The target was a YdhG-like domain-containing protein from the Parcubacteria group.

Target sequence: MRKPLTVSEYIAKAPQPAQAMLKKIRATIRAAAPKAKEGISYGMPYYSYKGRLAYFAAFKDHVSYFAMPGHSIKKTLSSQINPYQTGKSTLQFPFGSAVPVALLKKIVKTRIKENLIKAEKK

Starting nanobody, numbered sequentially along the chain: QVQLQESGGGLVAAGGSLRLSCAASGNIRDIFLMGWYRQAPGKERELVASIIFDGSTNYADSVKGRFTISRDNAKNTVYLAMASLKPEDTAVYYCAAQEGYRLYLGSRVGEGIDYWGQGTQVTVSS

Folding the sequences together gives this model.
């Protein structure tokens, strides 16, 4: 099977119930991280800026967002993330539920700050 | 393009421990999932444990609390630590890898797996 080459192709091939949610997540990341590179990694939409930011993908009945939480996210956002968290770094959004746009923007911006701090120490 | 090589199988007494290893080689890229399946004589192949790129794990109910999967990304190697082994754990254990995440609508065991190892025998004697 051939992997998608772009995020646009990935979303177009995703199950129809997921497409609006995937588009919303994509737009949220782009707004919060306009300088981030967008691509495909591990067969999923992937974003980076001075390090990893996020992956997301459609599953059978939900979209998973792989937040890659660092120290600052765990310290400051854990209570807001907990309702969505189903693993160490994964948030799940069932089809038909609202994307928590404000929370995702906070997560992305916090990851950017963490990445910039690490890059400055090098 | 990718080859998976298992090691660490063998004969062990009930209650004992074994550690399986699976090294990936060849044209390696981002491997989304690595895992272990097993097949006992006369039975269907079944998932034992898997681990995805972010370290998240999944275990069959029959092995939870006894088996631990881990992954060394630098070596492209996955490990299965098996403790408190039982005779019903006797099977050929297969390493499995999925190169990229793909949603599939089927539900067959092993659907979505791109690469399989040749298997290593684990025999647990009573």

All structures and binding effects here are model predictions, and experiments might show something different.

Step 1 paired D30N in the binder's CDR1 with Y101W in CDR3, and predicted binding was reduced. D30 had rested against target Y42, which N30 only grazed. W101 kept the tyrosine's hydrogen bonds to the backbone of target Y42 and A58, still lay against M44, A57 and F59, and added packing with Y10 and A58. Broader contact thus did not ensure a better design, although neither mutation could be blamed alone. The starting nanobody remained the incumbent, the best design so far.

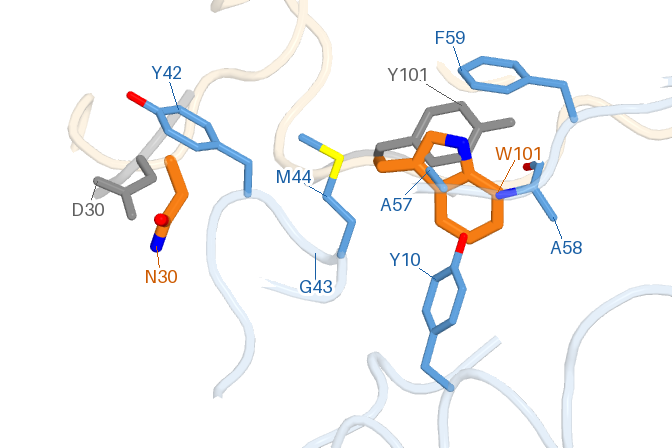
Y101W and D30N near target Y10, Y42, M44 and F59, with old side chains gray, new ones orange and target residues blue. Here and below, any dashes link polar atoms that lie close in one sampled model; only those that persist from model to model count as bonds in the text.

In step 2, I52L in CDR2 gave a poorer predicted binder. Both isomers made only glancing contact with target F66, so the contacts did not explain the loss. Isoleucine's branching near the backbone may have suited the local fold better.

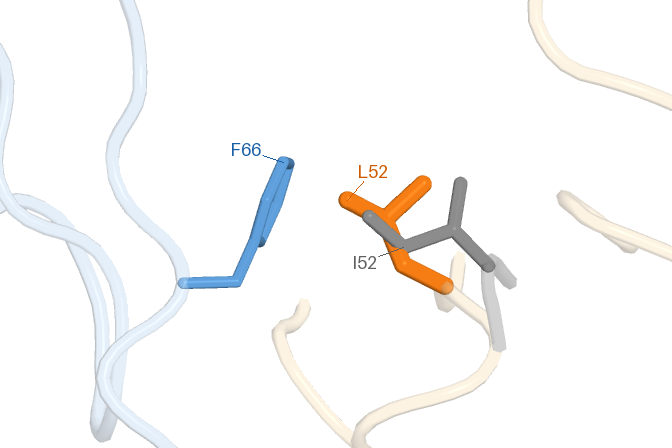
I52L beside target F66.

Step 3 tried F53Y in CDR2, and the modelled interface deteriorated sharply. F53 had nestled among target Y42, M44, Y55, F66 and M68, whereas the variant could not be placed reliably on the target. Tyrosine adds only a hydroxyl, but burying that polar group among aromatic rings and methionines was probably costly.

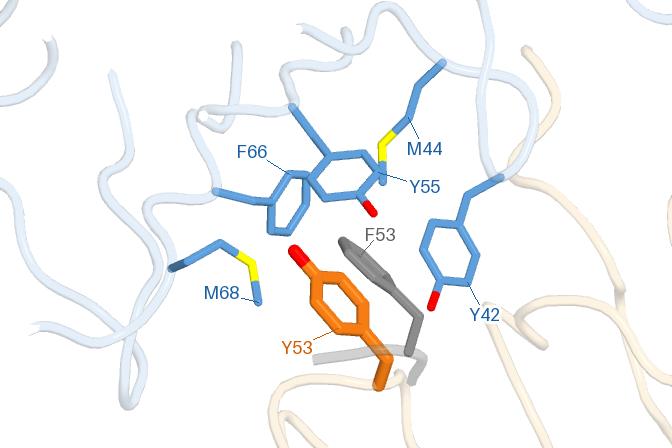
F53Y among target Y42, M44, Y55, F66 and M68.

Step 4 combined I52P with G100W in CDR3, which was predicted to be very harmful. I52 had brushed target F66, and G100 had skimmed target K3, Y42 and G43. No dependable binding geometry emerged for the variant. Proline may have distorted CDR2, or tryptophan may have been too bulky for the glycine's place.

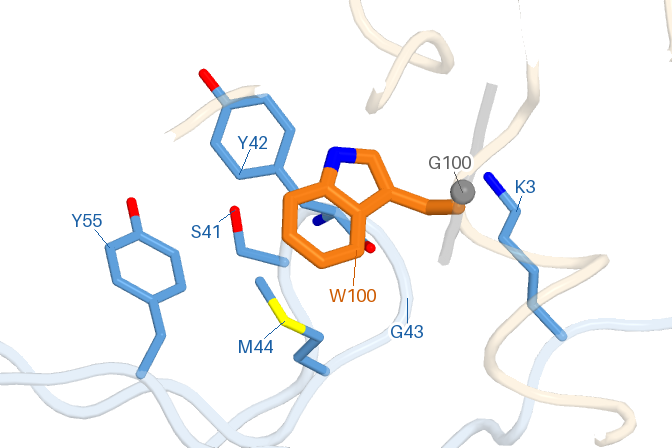
G100W laid onto the earlier design's pose, near target K3, Y42, G43 and M44.

With D30L and F53W in step 5, predicted binding was greatly reduced. Both original residues had leaned on target Y42, and the position of the mutated binder was uncertain. Tryptophan is aromatic too, but its larger ring system may not have fitted the hydrophobic patch that held F53.

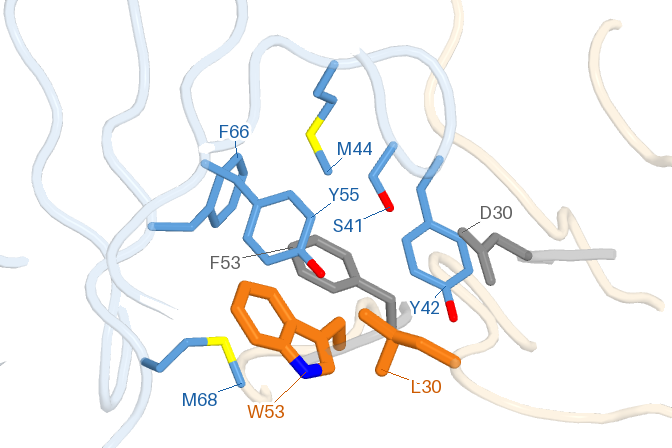
F53W and D30L with target Y42, M44, Y55, F66 and M68.

Step 6 joined F53W to S56Y, also in CDR2, and produced a much poorer predicted binder. S56 had made marginal contact with target K88 and T90, and the new contacts could not be assigned with confidence. F53W was never tested alone, but large losses in every variant that replaced F53 suggested that the patch preferred phenylalanine's size and nonpolar ring.

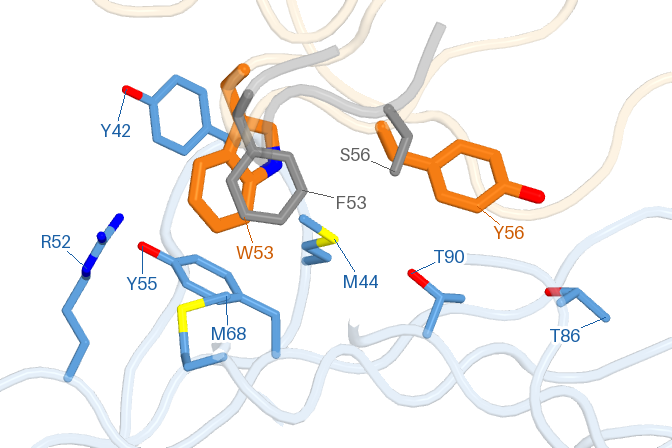
F53W and S56Y with target Y42, M44, Y55, M68 and T90.

Step 7 made I31M in CDR1 and G100F, and the modelled interface deteriorated. I31, like G100, had been in only light contact with target Y42, and the variant had no trustworthy placement. A change in loop shape was a possible cause, since neither original residue had much packing to lose.

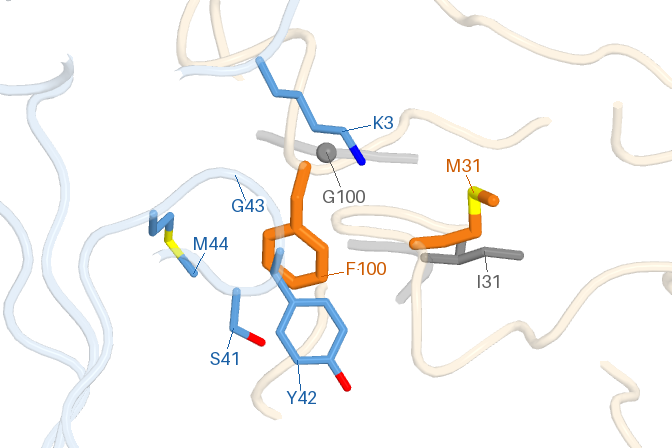
G100F and I31M laid onto the earlier design's pose, near target K3, Y42 and G43.

Step 8 introduced G100R and L103I in CDR3, and the pair was predicted to be harmful. R100 pressed against target K3, Y42 and G43, while I103 kept the leucine's contact with target P15 but traded F59 for A14. Losing F59 could have mattered, as could placing a positive charge beside a lysine. Every replacement of G100 had also accompanied a loss, so its flexibility may have been useful. The starting design was still the incumbent.

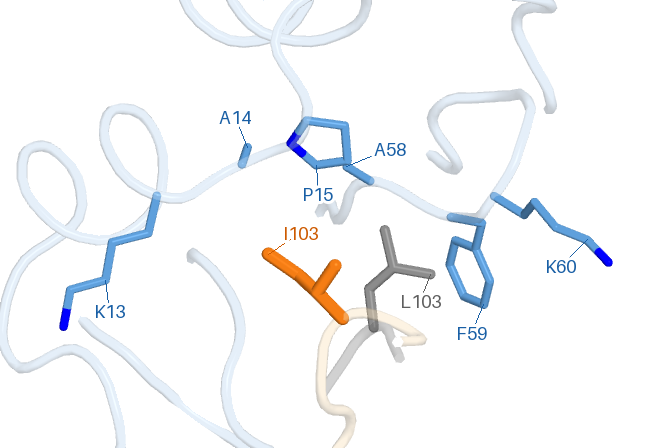
L103I near target A14, P15 and F59.

Step 9 made F32E in CDR1 and L105F in CDR3, and predicted binding fell steeply. F32 had lain against target Y42 and M44, while L105 had scarcely reached target K60. The variant's binding mode was unresolved. Putting a carboxylate on a largely nonpolar surface seemed the likelier problem, though the two effects were not separated.

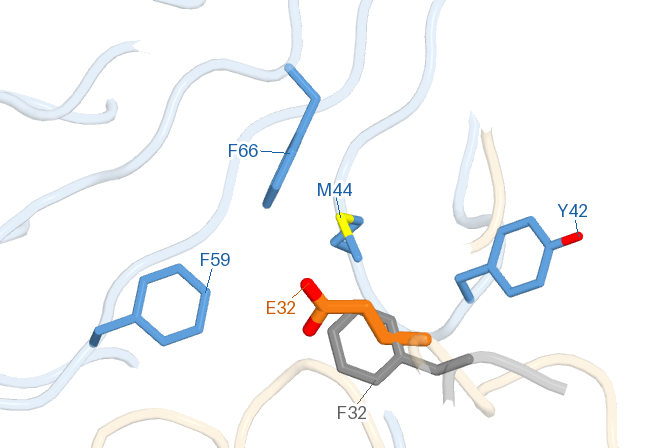
F32E near target Y42, M44, F59 and F66.

Step 10 made the single mutation L33F in CDR1, and predicted binding was improved. Neither side chain had lasting contact with the target, but binder R29 gained a backbone hydrogen bond to target Y42. The effect was presumably indirect, with the larger ring adjusting how CDR1 sat. This variant became the incumbent.

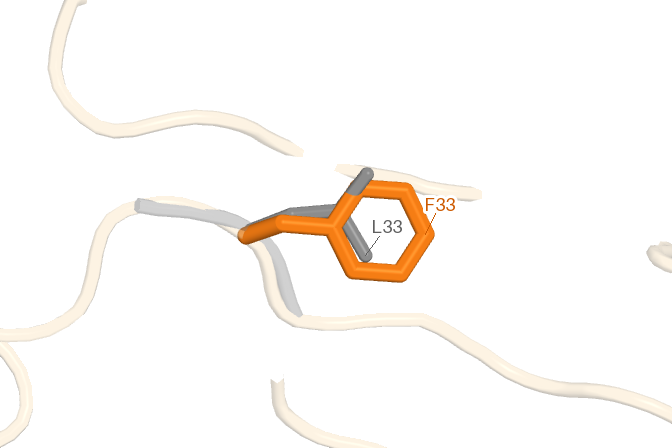
L33F, with no target residue close enough to be drawn.

In step 11, R102P in CDR3 gave a far poorer predicted binder than the new incumbent. R102 had only grazed target K3, yet the proline variant could not be positioned reliably. Proline restricts the backbone and removes an amide hydrogen, which this version of the loop may have tolerated badly.

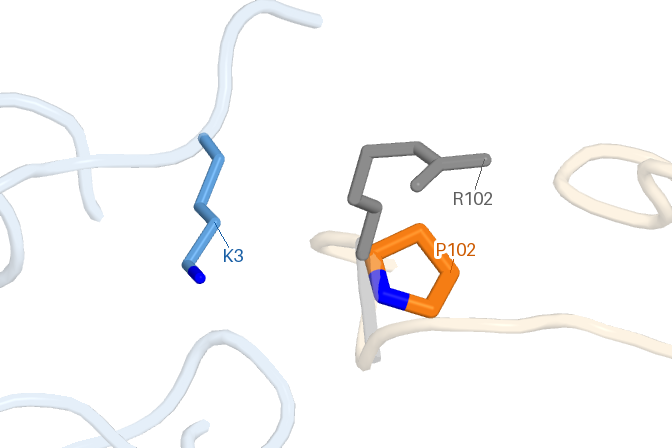
R102P beside target K3.

Step 12 brought G106I and V109P into CDR3, and the modelled interface deteriorated greatly. G106 had formed a backbone hydrogen bond to target K60, whereas V109 had no persistent partner on the target. No convincing complex was obtained. Both mutations limit backbone freedom, and together they may have left this loop too stiff to fit.

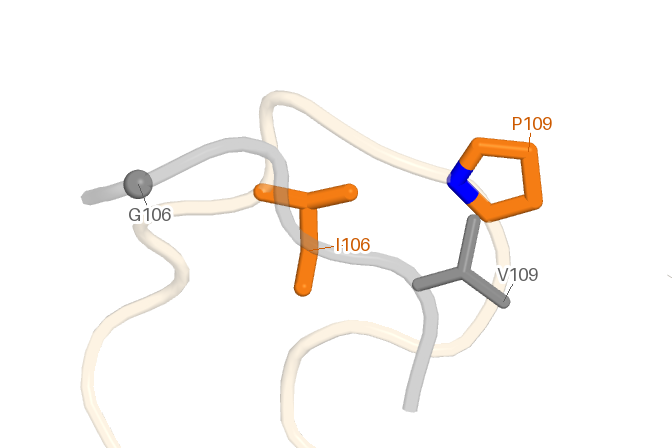
G106I and V109P, with no target residue within drawing range.

Step 13 coupled G106I with L105G, a combination predicted to be helpful. Position 105 exchanged a faint contact with target K60 for one with F59. Position 106 lost its hydrogen bond to K60 and held no steady contact, while binder Y101 gained packing against target G43. In effect the glycine had moved back one place, perhaps preserving the flexibility needed to accommodate isoleucine. Both mutations joined L33F in the incumbent.

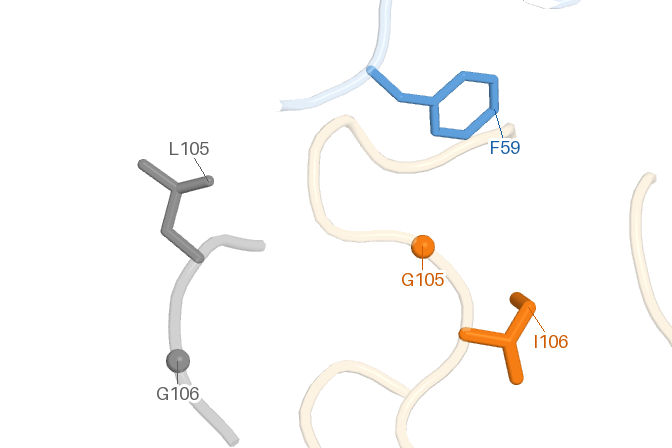
G106I and L105G near target F59, with the old binder laid onto the new pose.

In step 14, Q98L and R102P in CDR3 strongly reduced predicted binding. Position 98 had no consistent target contact before or after, and position 102 brushed target F59 in both designs. The contacts offered no explanation, and the incumbent was kept.

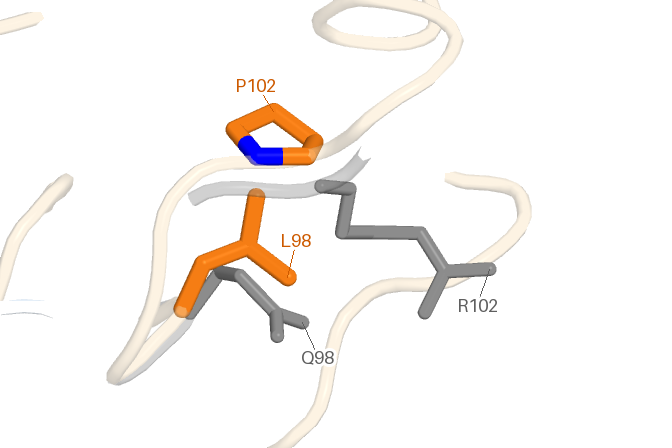
R102P and Q98L, with no target residue near enough to show.

Step 15 put R102P together with V109P, and the modelled interface improved. P102 gave up the arginine's slight contact with target F59, while P109 settled against that ring, which V109 had not engaged. Binder D30 also gained packing with target Y42 and a hydrogen bond to its backbone. Proline sits well on aromatic rings, and the two prolines may have favored a suitable shape in the loop that now carried G105 and I106. Each had appeared in much poorer variants, so their value seemed to depend on the surrounding sequence. Both were kept.

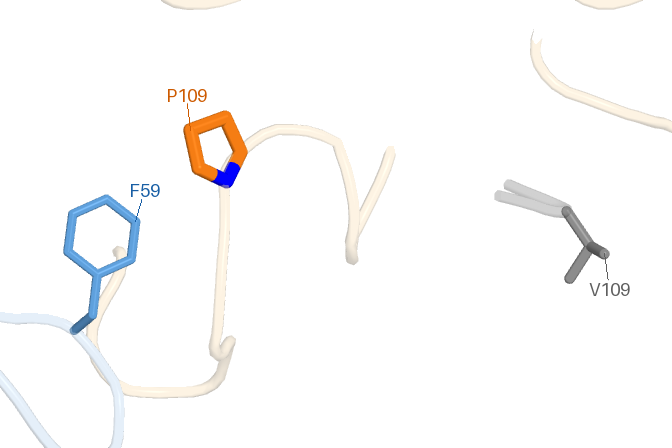
V109P beside target F59, with the old binder laid onto the new pose.

The best design overall carried L33F, R102P, L105G, G106I and V109P, and was a far better predicted binder than the start, with a confidently modelled interface.

Final sequence: QVQLQESGGGLVAAGGSLRLSCAASGNIRDIFFMGWYRQAPGKERELVASIIFDGSTNYADSVKGRFTISRDNAKNTVYLAMASLKPEDTAVYYCAAQEGYPLYGISRPGEGIDYWGQGTQVTVSS

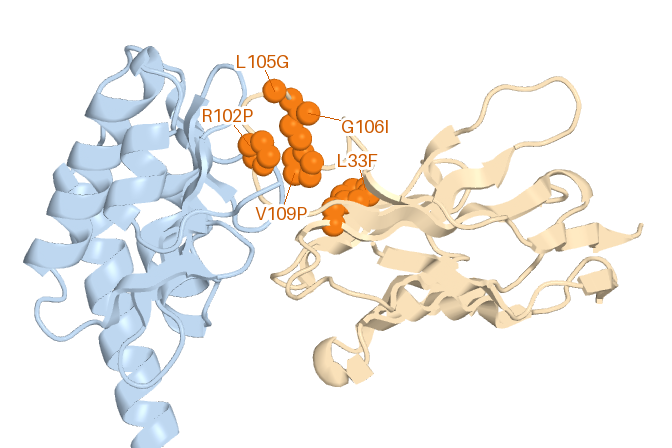
The whole final complex, with the target pale blue, the binder pale orange and side chains that differ from the start as orange spheres.

The predictions favored a binder that covered two largely hydrophobic areas of the target. At the first, formed by target Y42, M44, Y55 and F66, they favored phenylalanine at binder positions 32 and 53, supported by I52 against F66. Short polar side chains complemented these, with binder D30 hydrogen bonding to the backbone of target Y42 and binder D54 to target S89. Binder F33 appeared to help indirectly.

The second area, around target F59, was best served by nonpolar or aromatic CDR3 residues: L103, Y104, I106 and P109. In the final model, binder Y104 and I106 also made backbone-to-backbone hydrogen bonds with target A58 and K60, respectively. Binder Y101 had shifted from its starting site to lie against target M1 through P4, Y10 and G43.

The predictions argued against a hydroxyl at binder position 53 and leucine at 52 and, less directly, against extra bulk at 53, a negative charge at 32 or a large residue in place of G100. They favored isoleucine at 106 when glycine occupied 105, and prolines at 102 and 109 only when both were added to that loop.